# Designing an antibody Fv against a Rhodobacter capsulatus protein

The target is the uncharacterized protein in the nifU 5' region of Rhodobacter capsulatus.

Target sequence: MIEITQPAQEAIKAAIEGAGQPVAGLRLMVQAGGCAGLKYGMALELEAQPDDASLTFGEVTVLIDPLTREHIEGTKIDFVSNLEGAGFTFDNPNAKSACGCGKSFC

Starting Fv: VH: QVQLVQSGAEVKKPGSSVKVSCKASGYIIVFTYISWVRQAPGQGLEWMGRIFLVFGSTNYAQKFQGRVTITADKSTSTAYMELSSLRSEDTAVYYCARADVKYIDSEYFEYWGQGTTVTVSS VL: QSVLTQPPSASGTPGQRVTISCSGSSSLIEDNEINWYQQLPGTAPKLLIYDNNERPRGVPDRFSGSKSGTSASLAISGLQSEDEADYYCAAFDSSLKVNVFGGGIKLTVL

A model of the two together, with the target as the first chain:
């Protein structure tokens, strides 16, 4: 399935709490990008859609539409904070060598 | 409606520091960043740094590393930019700008503050 | 390090189509999304184009963006006198986690 590390779960929880209104969960998204394939996205959702997969990781609910689920399978989501910055990382074992533009999988 | 309201104009002496505030209002999404961008008289836009409003993590332009400090108070949705060791070349309008990032590494400034004029003179 | 280069000025007449250019390294232009900002005299910048060619709400469709190789372009069709402004290209350099602005271009409408 997907893995969300404890640091990532805490970061998502903090973002949901910072929304200032009730949300249904965090949507994971995939967008076509570059010659190498896909970009990952996240958004707070006020309402789940009927065809969403709703997954619970600790105290957070994650929403995934059917098409995104096919591309994100086996992905590890982490949150890294260091001297150069902070952000979520996506490690997808199904991603192969990119065509030279870099950060997407084919 | 999203708005960014900045603190008022400042007149400073060389060698001092200035701290400008930027209060963000409106709906907040997961990856809201506040950037600081300055513009010296008759010059172009110059990005100084950003803060991830919720977590407080920062990135700075190399030119300002060591002189600029960007902080945030997430309870009031307010970002602050402090510039130390001021010189006359730091005379500029300082803007805050908000990026609500939905996709990783897709960052653009949809909302801008009104600008804060900082004048550095002896 | 990361630099976006724009010519200092351009001009056109009402009703014409003008194209404003922006160039940089392949790692900056090809690998990242290009955004465009308009700055009217005495005002804060305003987002015109994001992610190379997307328009935010309220921006007329006579503004369009494109990107090819190490160059990005903002096209303005049906030029109007109120389009006289400074125009900046910008990119988020995803490898360095910094934003970069071009030097800006002053567009004069004659």
């Amino acid at each position: 399935m997907i893995e969300i590390t404890q640091p990532a779960q805490e970061a998502i929880k903090a973002a949901i709490e910072g929304a200032g209104q009730p949300v249904a969960g965090l949507r994971l998204m995939v967008q076509a990008g570059g010659c190498a394939g896909l970009k990952y996205g996240m958004a707070l959702e006020l309402e789940a859609q009927p065809d969403d997969a709703s997954l619970t990781f600790g105290e957070v609910t994650v929403l995934i539409d059917p098409l995104t689920r096919e591309h994100i399978e086996g992905t590890k989501i982490d949150f890294v904070s260091n001297l150069e910055g902070a952000g979520f990382t996506f490690d997808n074992p199904n991603a192969k060598s990119a065509c030279g533009c870099g950060k997407s999988f084919c | 409606q999203v708005q960014l309201v900045q603190s008022g104009a400042e007149v400073k002496k060389p060698g001092s520091s200035v701290k400008v505030s930027c209060k963000a209002s409106g709906y907040i999404i997961v990856f809201t960043y506040i950037s600081w961008v300055r513009q010296a008289p008759g010059q172009g836009l110059e990005w100084m740094g950003r803060i991830f409003l919720v977590f407080g993590s920062t990135n700075y332009a190399q030119k300002f590393q060591g002189r600029v400090t960007i902080t945030a108070d997430k309870s009031t949705s307010t970002a602050y930019m402090e510039l130390s060791s001021l010189r006359s070349e730091d005379t500029a309008v300082y803007y805050c700008a908000r990026a609500d990032v939905k996709y990783i590494d897709s960052e653009y400034f949809e909302y801008w503050g009104q600008g804060t004029t900082v004048t550095v003179s002896s | 390090q990361s630099v976006l280069t724009q010519p200092p000025s351009a001009s056109g007449t009402p009703g014409q189509r003008v194209t404003i250019s922006c160039s940089g390294s392949s790692s900056l232009i090809e690998d990242n999304e290009i955004n465009w900002y308009q700055q009217l005299p005495g005002t804060a910048p305003k987002l015109l184009i994001y992610d190379n060619n997307e328009r935010p709400r309220g921006v007329p469709d006579r503004f369009s963006g494109s990107k090819s190789g190490t160059s990005a372009s903002l096209a303005i069709s049906g030029l109007q006198s109120e389009d006289e402004a400074d125009y900046y290209c910008a990119a988020f350099d995803s490898s360095l986690k910094v934003n970069v602005f071009g030097g800006g271009i002053k567009l004069t409408v004659l």

All structures and binding outcomes here are computed predictions, not experimental measurements.

## The heavy-chain loops

The first mutant is V54L/S57L in the heavy chain (HC; the light chain is LC, and each is numbered sequentially). In CDR-H2, HC Val54 rests on the target's helical Ala14, while HC Ser57 grazes target Ala86. With these edits, the binder plausibly binds worse in the model than the starting design, which remains the incumbent. No reliable pose emerges, so crowding by the larger leucines is only a guess.

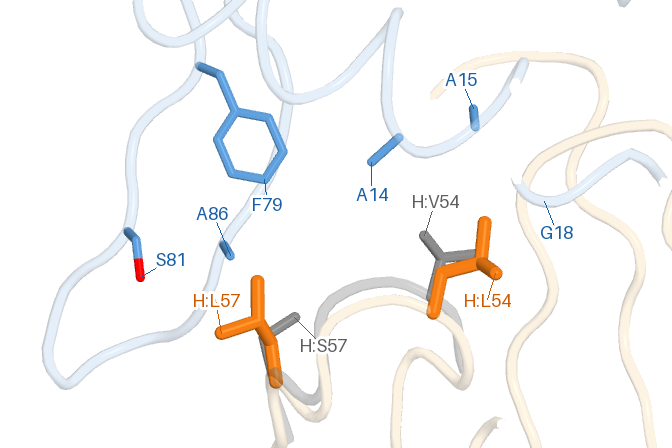
HC V54L/S57L near target Ala14, Ala15, Phe79 and Ala86, with old side chains gray, new ones orange and target residues blue. Here and below, any dashes link polar atoms that lie close in one sampled model; only those that persist from model to model count as bonds in the text.

Next comes HC V30P/Y103W with LC N52D/N99G. HC Val30 touches target Ala15, Leu26 and Leu44, and HC Tyr103 lies across target strand residues Met29, Gln31, Tyr40 and Gly41. Neither LC asparagine has a steady contact. The mutant is predicted to hold the target far less firmly. It cannot be placed with confidence; proline may distort CDR-H1, but no edit can be singled out.

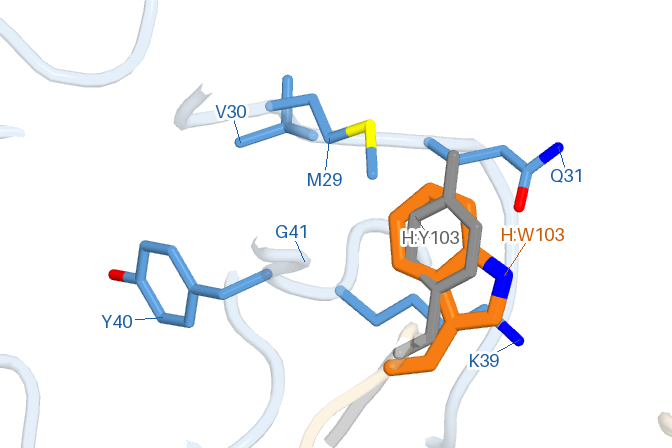
HC Y103W beside target Met29, Gln31, Lys39 and Tyr40.

In HC Y27F/F55L/N59T/Y103Q, every edit alters a contact. HC Tyr27 touches target Gln21, HC Phe55 meets target Ala11, Ala14 and Phe79, HC Asn59 hydrogen-bonds to the target's Glu84 backbone, and HC Tyr103 covers the strands. Against the incumbent, this mutant likely loses on predicted binding. Its pose is uncertain, though giving up two aromatic rings could cost packing.

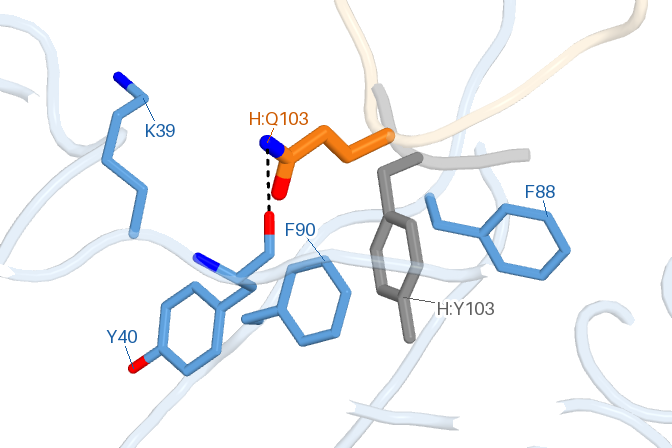
HC Y103Q near target Lys39, Tyr40, Phe88 and Phe90, with the old binder overlaid on the new pose.

HC F31T/I104Y/D105V is paired with LC S94D. HC Phe31 sits against target Met42 and Phe88, while HC Ile104 touches target Tyr40 and Phe90 and pairs its backbone with that tyrosine's. HC Asp105 and LC Ser94 just reach target Lys103. Computed binding strength seems far lower than the incumbent's. There is no dependable pose to inspect, but disturbing two hydrophobic contacts is a reasonable suspect.

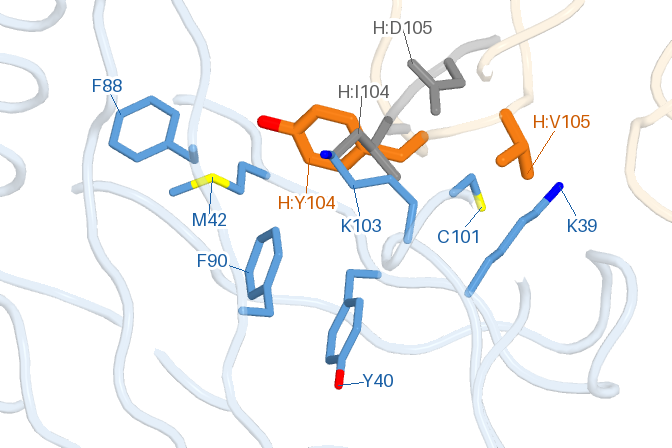
HC I104Y/D105V among target Tyr40, Met42, Phe90 and Lys103.

## The target's strands and lysines

HC F52W/Y103W enlarges two aromatics: HC Phe52, against target Phe79, and HC Tyr103, on the strands. With both in place, the binder plausibly binds better in the model, and this becomes the incumbent. HC Trp52 meets target Phe88, and HC Trp103 keeps the tyrosine's partners while adding target Lys39. HC Tyr27 leaves target Gln21. Broader rings probably bury more surface, though neither earns separate credit. Y103W also appeared in the second mutant, so a losing combination need not condemn each of its edits.

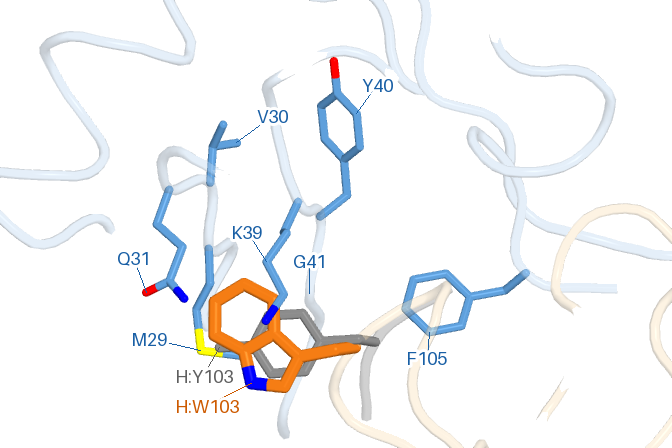
HC Y103W against target Met29, Gln31, Lys39, Tyr40 and Gly41.

HC Y27L/S106Y changes two residues with no steady target contact in the incumbent. The mutant is predicted to hold the target about as firmly, and the edits are not kept. The pose shifts, with HC Tyr106 reaching target Lys39 and HC Leu27 brushing target Ala19, while HC Phe31 loses a contact with target Leu26. Gains and losses may cancel.

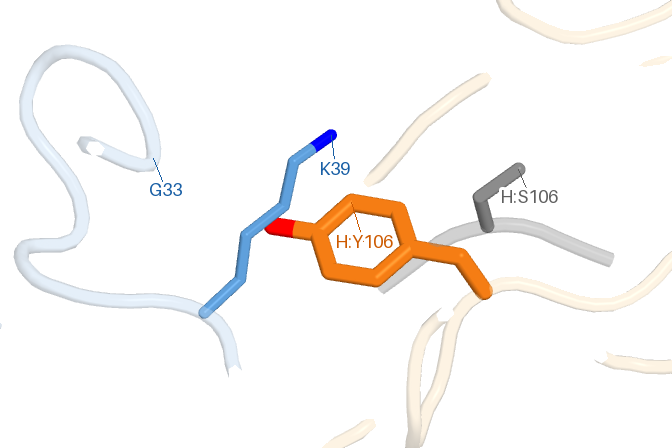
HC S106Y beside target Gly33 and Lys39.

HC Y27L/D105G/S106Y with LC N32E repeats that pair and adds two edits. Of the four old residues, only HC Asp105 reaches the target, lightly, at its Lys39. This mutant likely wins on predicted binding, and all four edits carry forward. Target Lys103 now has a hydrogen bond to the HC Gly105 backbone and a salt bridge to LC Glu32. HC Tyr106 lies against target Gly34, Lys39 and Lys103, while HC Leu27 has no steady partner. Since HC Y27L/S106Y alone tied, the gain appears to need the glycine, the glutamate or both, perhaps to secure target Lys103.

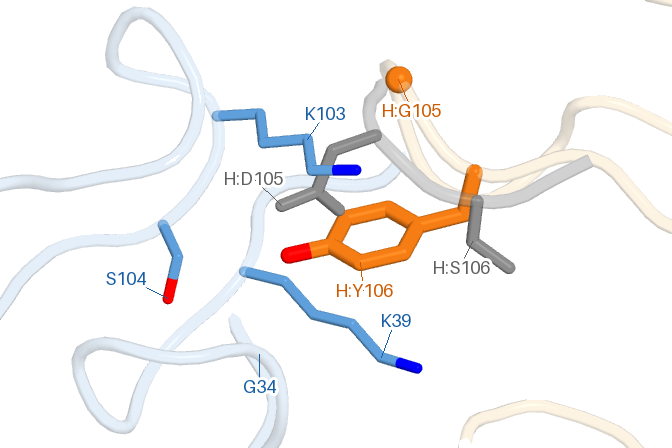
HC D105G/S106Y near target Gly34, Lys39 and Lys103, with the old binder overlaid on the new pose.

## The rim of the interface

The next mutant joins HC I29G to LC E30R/S94N. HC Ile29 has no steady contact, LC Glu30 grazes target Cys35, and LC Ser94 skims target Gly100, Cys101 and Lys103. Modelled binding strength seems far higher, making this the incumbent. The new residues touch little: HC Gly29 brushes target Leu44, LC Asn94 skims target Cys101 and Lys103, and LC Arg30 has no steady partner.

Elsewhere, HC Val54 gains target Ala14 and Ala15, and HC Lys102 gains target Ala43, though HC Asn59 loses its hydrogen bond. Glycine might let the loops settle, but the contacts do not explain so large a gain.

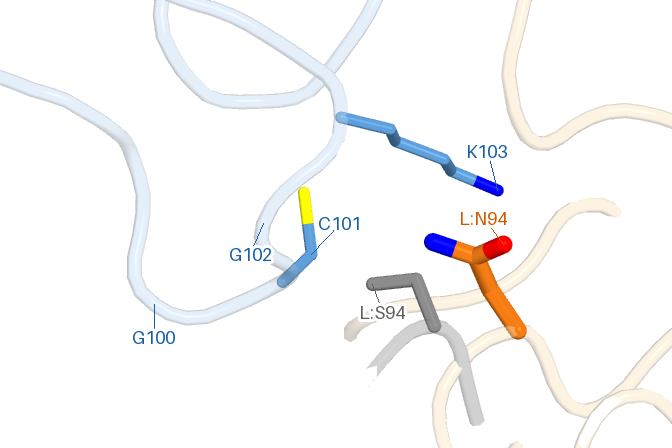
LC S94N beside target Gly100, Cys101, Gly102 and Lys103.

HC L27Y/Y106S with LC E32N restores three starting residues. By now HC Leu27 touches target Ala19 and Gln21, HC Tyr106 hydrogen-bonds to the target's Gly34 backbone and rests on target Lys39 and Lys103, and LC Glu32 pairs with the latter. So edited, the binder plausibly binds worse in the model. The pose shifts, HC Tyr27 keeps only target Ala19, and HC Ser106 and LC Asn32 make no steady contact. Weaker engagement of the lysines is a likely cause.

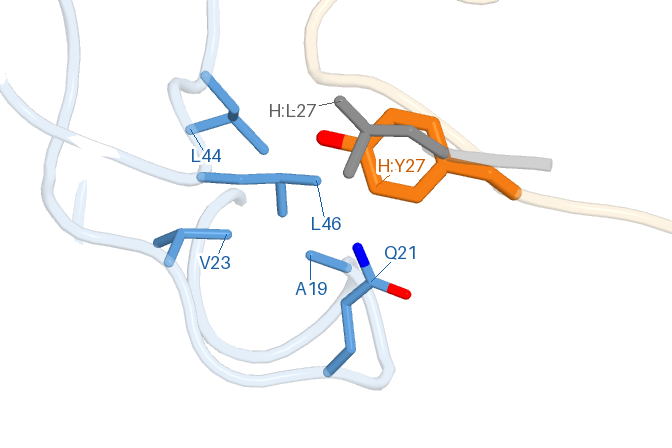
HC L27Y near target Ala19, Gln21, Leu44 and Leu46.

## CDR-H3 and the neighbouring hydrophobic surface

HC K102Y/Y106D replaces that same tyrosine on the target's lysines, along with HC Lys102, which touches target Met29 and Ala43 and pairs backbones with target Met42. The mutant is expected to hold the target less firmly. HC Asp106 forms salt bridges to both lysines, but HC Tyr102 lacks the target Met29 contact, HC Ile104 leaves target Phe90, and HC Gly105 loses its hydrogen bond. Charged groups must shed water to pair, so the bridges may not repay those losses.

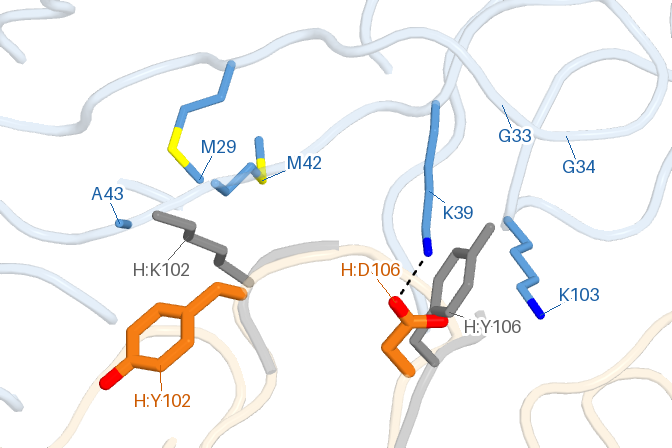
HC K102Y/Y106D among target Met29, Lys39, Met42, Ala43 and Lys103.

HC L27Q/K102W/W103M/I104R changes the leucine on target Ala19 and Gln21, plus three consecutive CDR-H3 residues. These cover the strands around target Met29, Tyr40 and Phe90 and pair backbones with target Tyr40 and Met42. Against the incumbent, the mutant likely loses heavily on predicted binding. No trustworthy pose results; putting a charge at isoleucine's hydrophobic site is one possible reason.

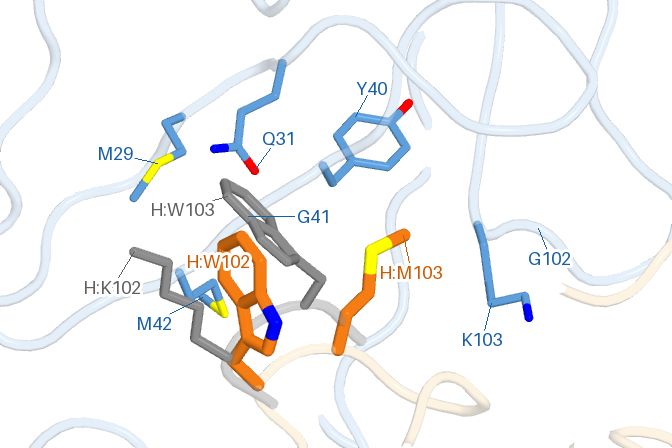
HC K102W/W103M near target Met29, Gln31, Tyr40 and Met42, with the old binder overlaid on the new pose.

HC V54W with LC E32Y replaces the valine on target Ala14 and Ala15 and the glutamate paired with target Lys103. Predicted binding strength seems far lower than the incumbent's. In a shifted pose, HC Trp54 lies on target Gly18, LC Tyr32 touches target Cys101, and HC Leu27 loses both its partners. Excess bulk against the helix, the missing salt bridge or both could be responsible.

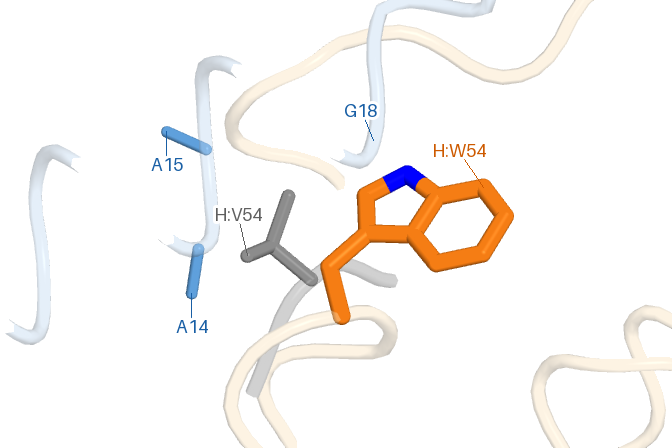
HC V54W beside target Ala14, Ala15 and Gly18.

Next is HC I28L/W52L/I104Y/Y106E. HC Ile28 skims target Gly18, Ala19 and Leu44, and HC Trp52 spans target Phe79, Ala86, Gly87 and Phe88. HC Ile104 meets target Phe90, and HC Tyr106 the target's lysines. With these edits, the binder plausibly binds worse in the model. HC Leu28 gains a backbone hydrogen bond with target Ala19, and HC Glu106 a salt bridge with target Lys39. However, HC Leu52 merely grazes target Ala86, and HC Tyr104 trades target Phe90 for target Phe105. Again, new polar bonds seem not to offset lost packing.

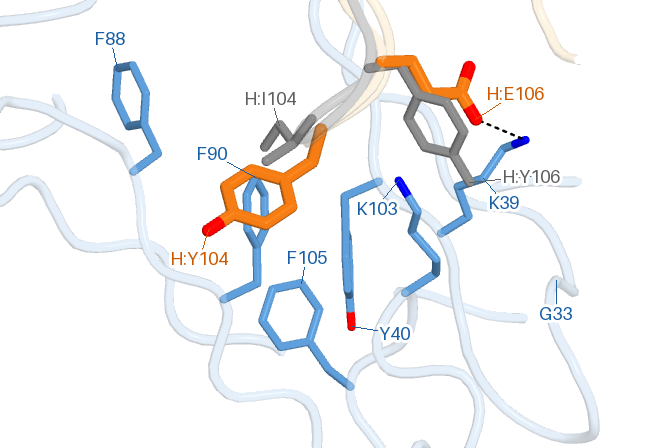
HC I104Y/Y106E among target Lys39, Tyr40, Phe90 and Phe105.

HC V30P/I104V alters the valine now on target Ala43 and Leu44 and the isoleucine on target Phe90. The mutant is predicted to hold the target far less firmly. HC Val104 keeps that contact and its backbone bond, while HC Pro30 touches target Ala15 and Leu44. HC Leu27 loses target Ala19 and Gln21, and HC Val54 loses target Ala14. Proline may reshape CDR-H1, which fits both mutants containing it, though it is never tested alone.

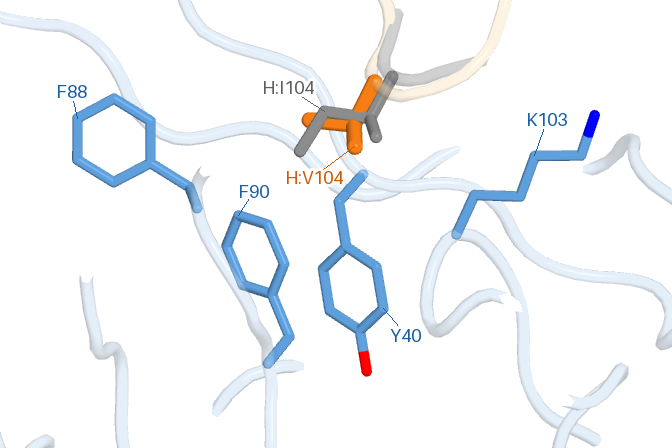
HC I104V near target Tyr40, Phe88 and Phe90.

HC F31W/W103Q edits the phenylalanine on target Met42 and Phe88 and the tryptophan spanning target Met29, Gln31 and Lys39 through Gly41. Against the incumbent, it likely loses on computed binding by a wide margin. HC Trp31 keeps the phenylalanine's partners and adds target Gly41. HC Gln103 hydrogen-bonds to target Gln31 and Lys39 but packs only against the lysine, and HC Lys102 loses target Met29 and Ala43. Losing the broad ring is the likelier cause, although added bulk at HC position 31 may contribute.

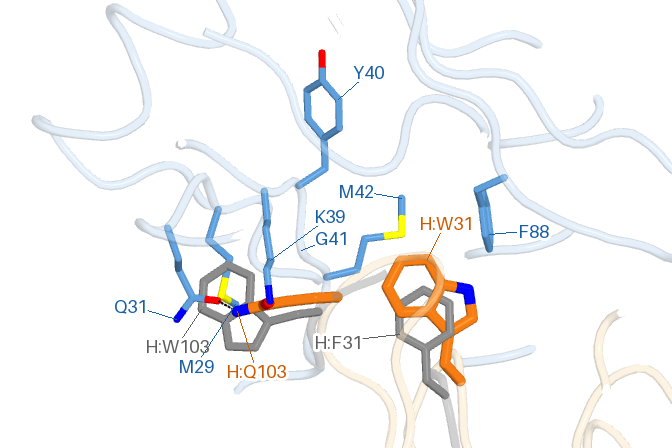
HC F31W/W103Q among target Met29, Gln31, Lys39, Met42 and Phe88.

## The whole interface

The best design carries HC Y27L/I29G/F52W/Y103W/D105G/S106Y and LC E30R/N32E/S94N. It is predicted to bind far better than the start, with a confidently modelled interface.

Final Fv: VH: QVQLVQSGAEVKKPGSSVKVSCKASGLIGVFTYISWVRQAPGQGLEWMGRIWLVFGSTNYAQKFQGRVTITADKSTSTAYMELSSLRSEDTAVYYCARADVKWIGYEYFEYWGQGTTVTVSS VL: QSVLTQPPSASGTPGQRVTISCSGSSSLIRDEEINWYQQLPGTAPKLLIYDNNERPRGVPDRFSGSKSGTSASLAISGLQSEDEADYYCAAFDNSLKVNVFGGGIKLTVL

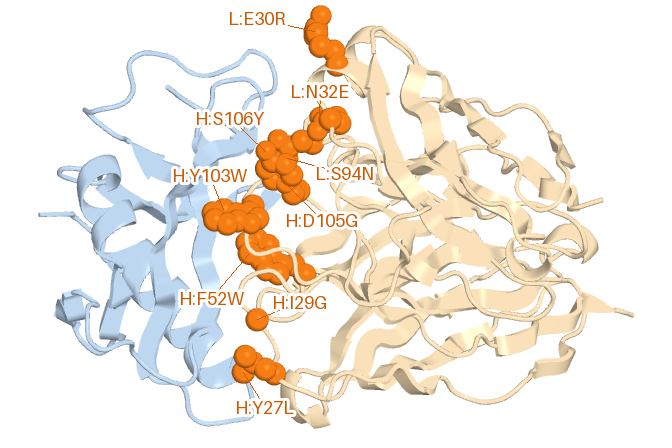
The final complex, with the target pale blue, the binder pale orange and side chains that differ from the start as orange spheres.

The predictions favor a CDR-H3 that pairs its backbone with target Met42 and Tyr40 through HC Lys102 and HC Ile104, lays a broad aromatic at HC 103 across the strands, and sets the isoleucine against target Phe90. They favor aromatics at HC 31, 52 and 55 around target Met42, Phe79 and Phe88, with compact valines at HC 30 and 54. Around target Lys39 and Lys103, the preferred combination is HC Gly105, HC Tyr106 and an acidic LC Glu32. HC Gly29, LC Arg30 and LC Asn94 are favored as a set, for unclear reasons.

Because edits always come in groups, the warnings are inferences. The predictions argue against proline at HC 30, larger side chains at HC 54, non-aromatic residues at HC 103, replacing HC Ile104, and trading the ring at HC 106 for an acid, even one that forms salt bridges.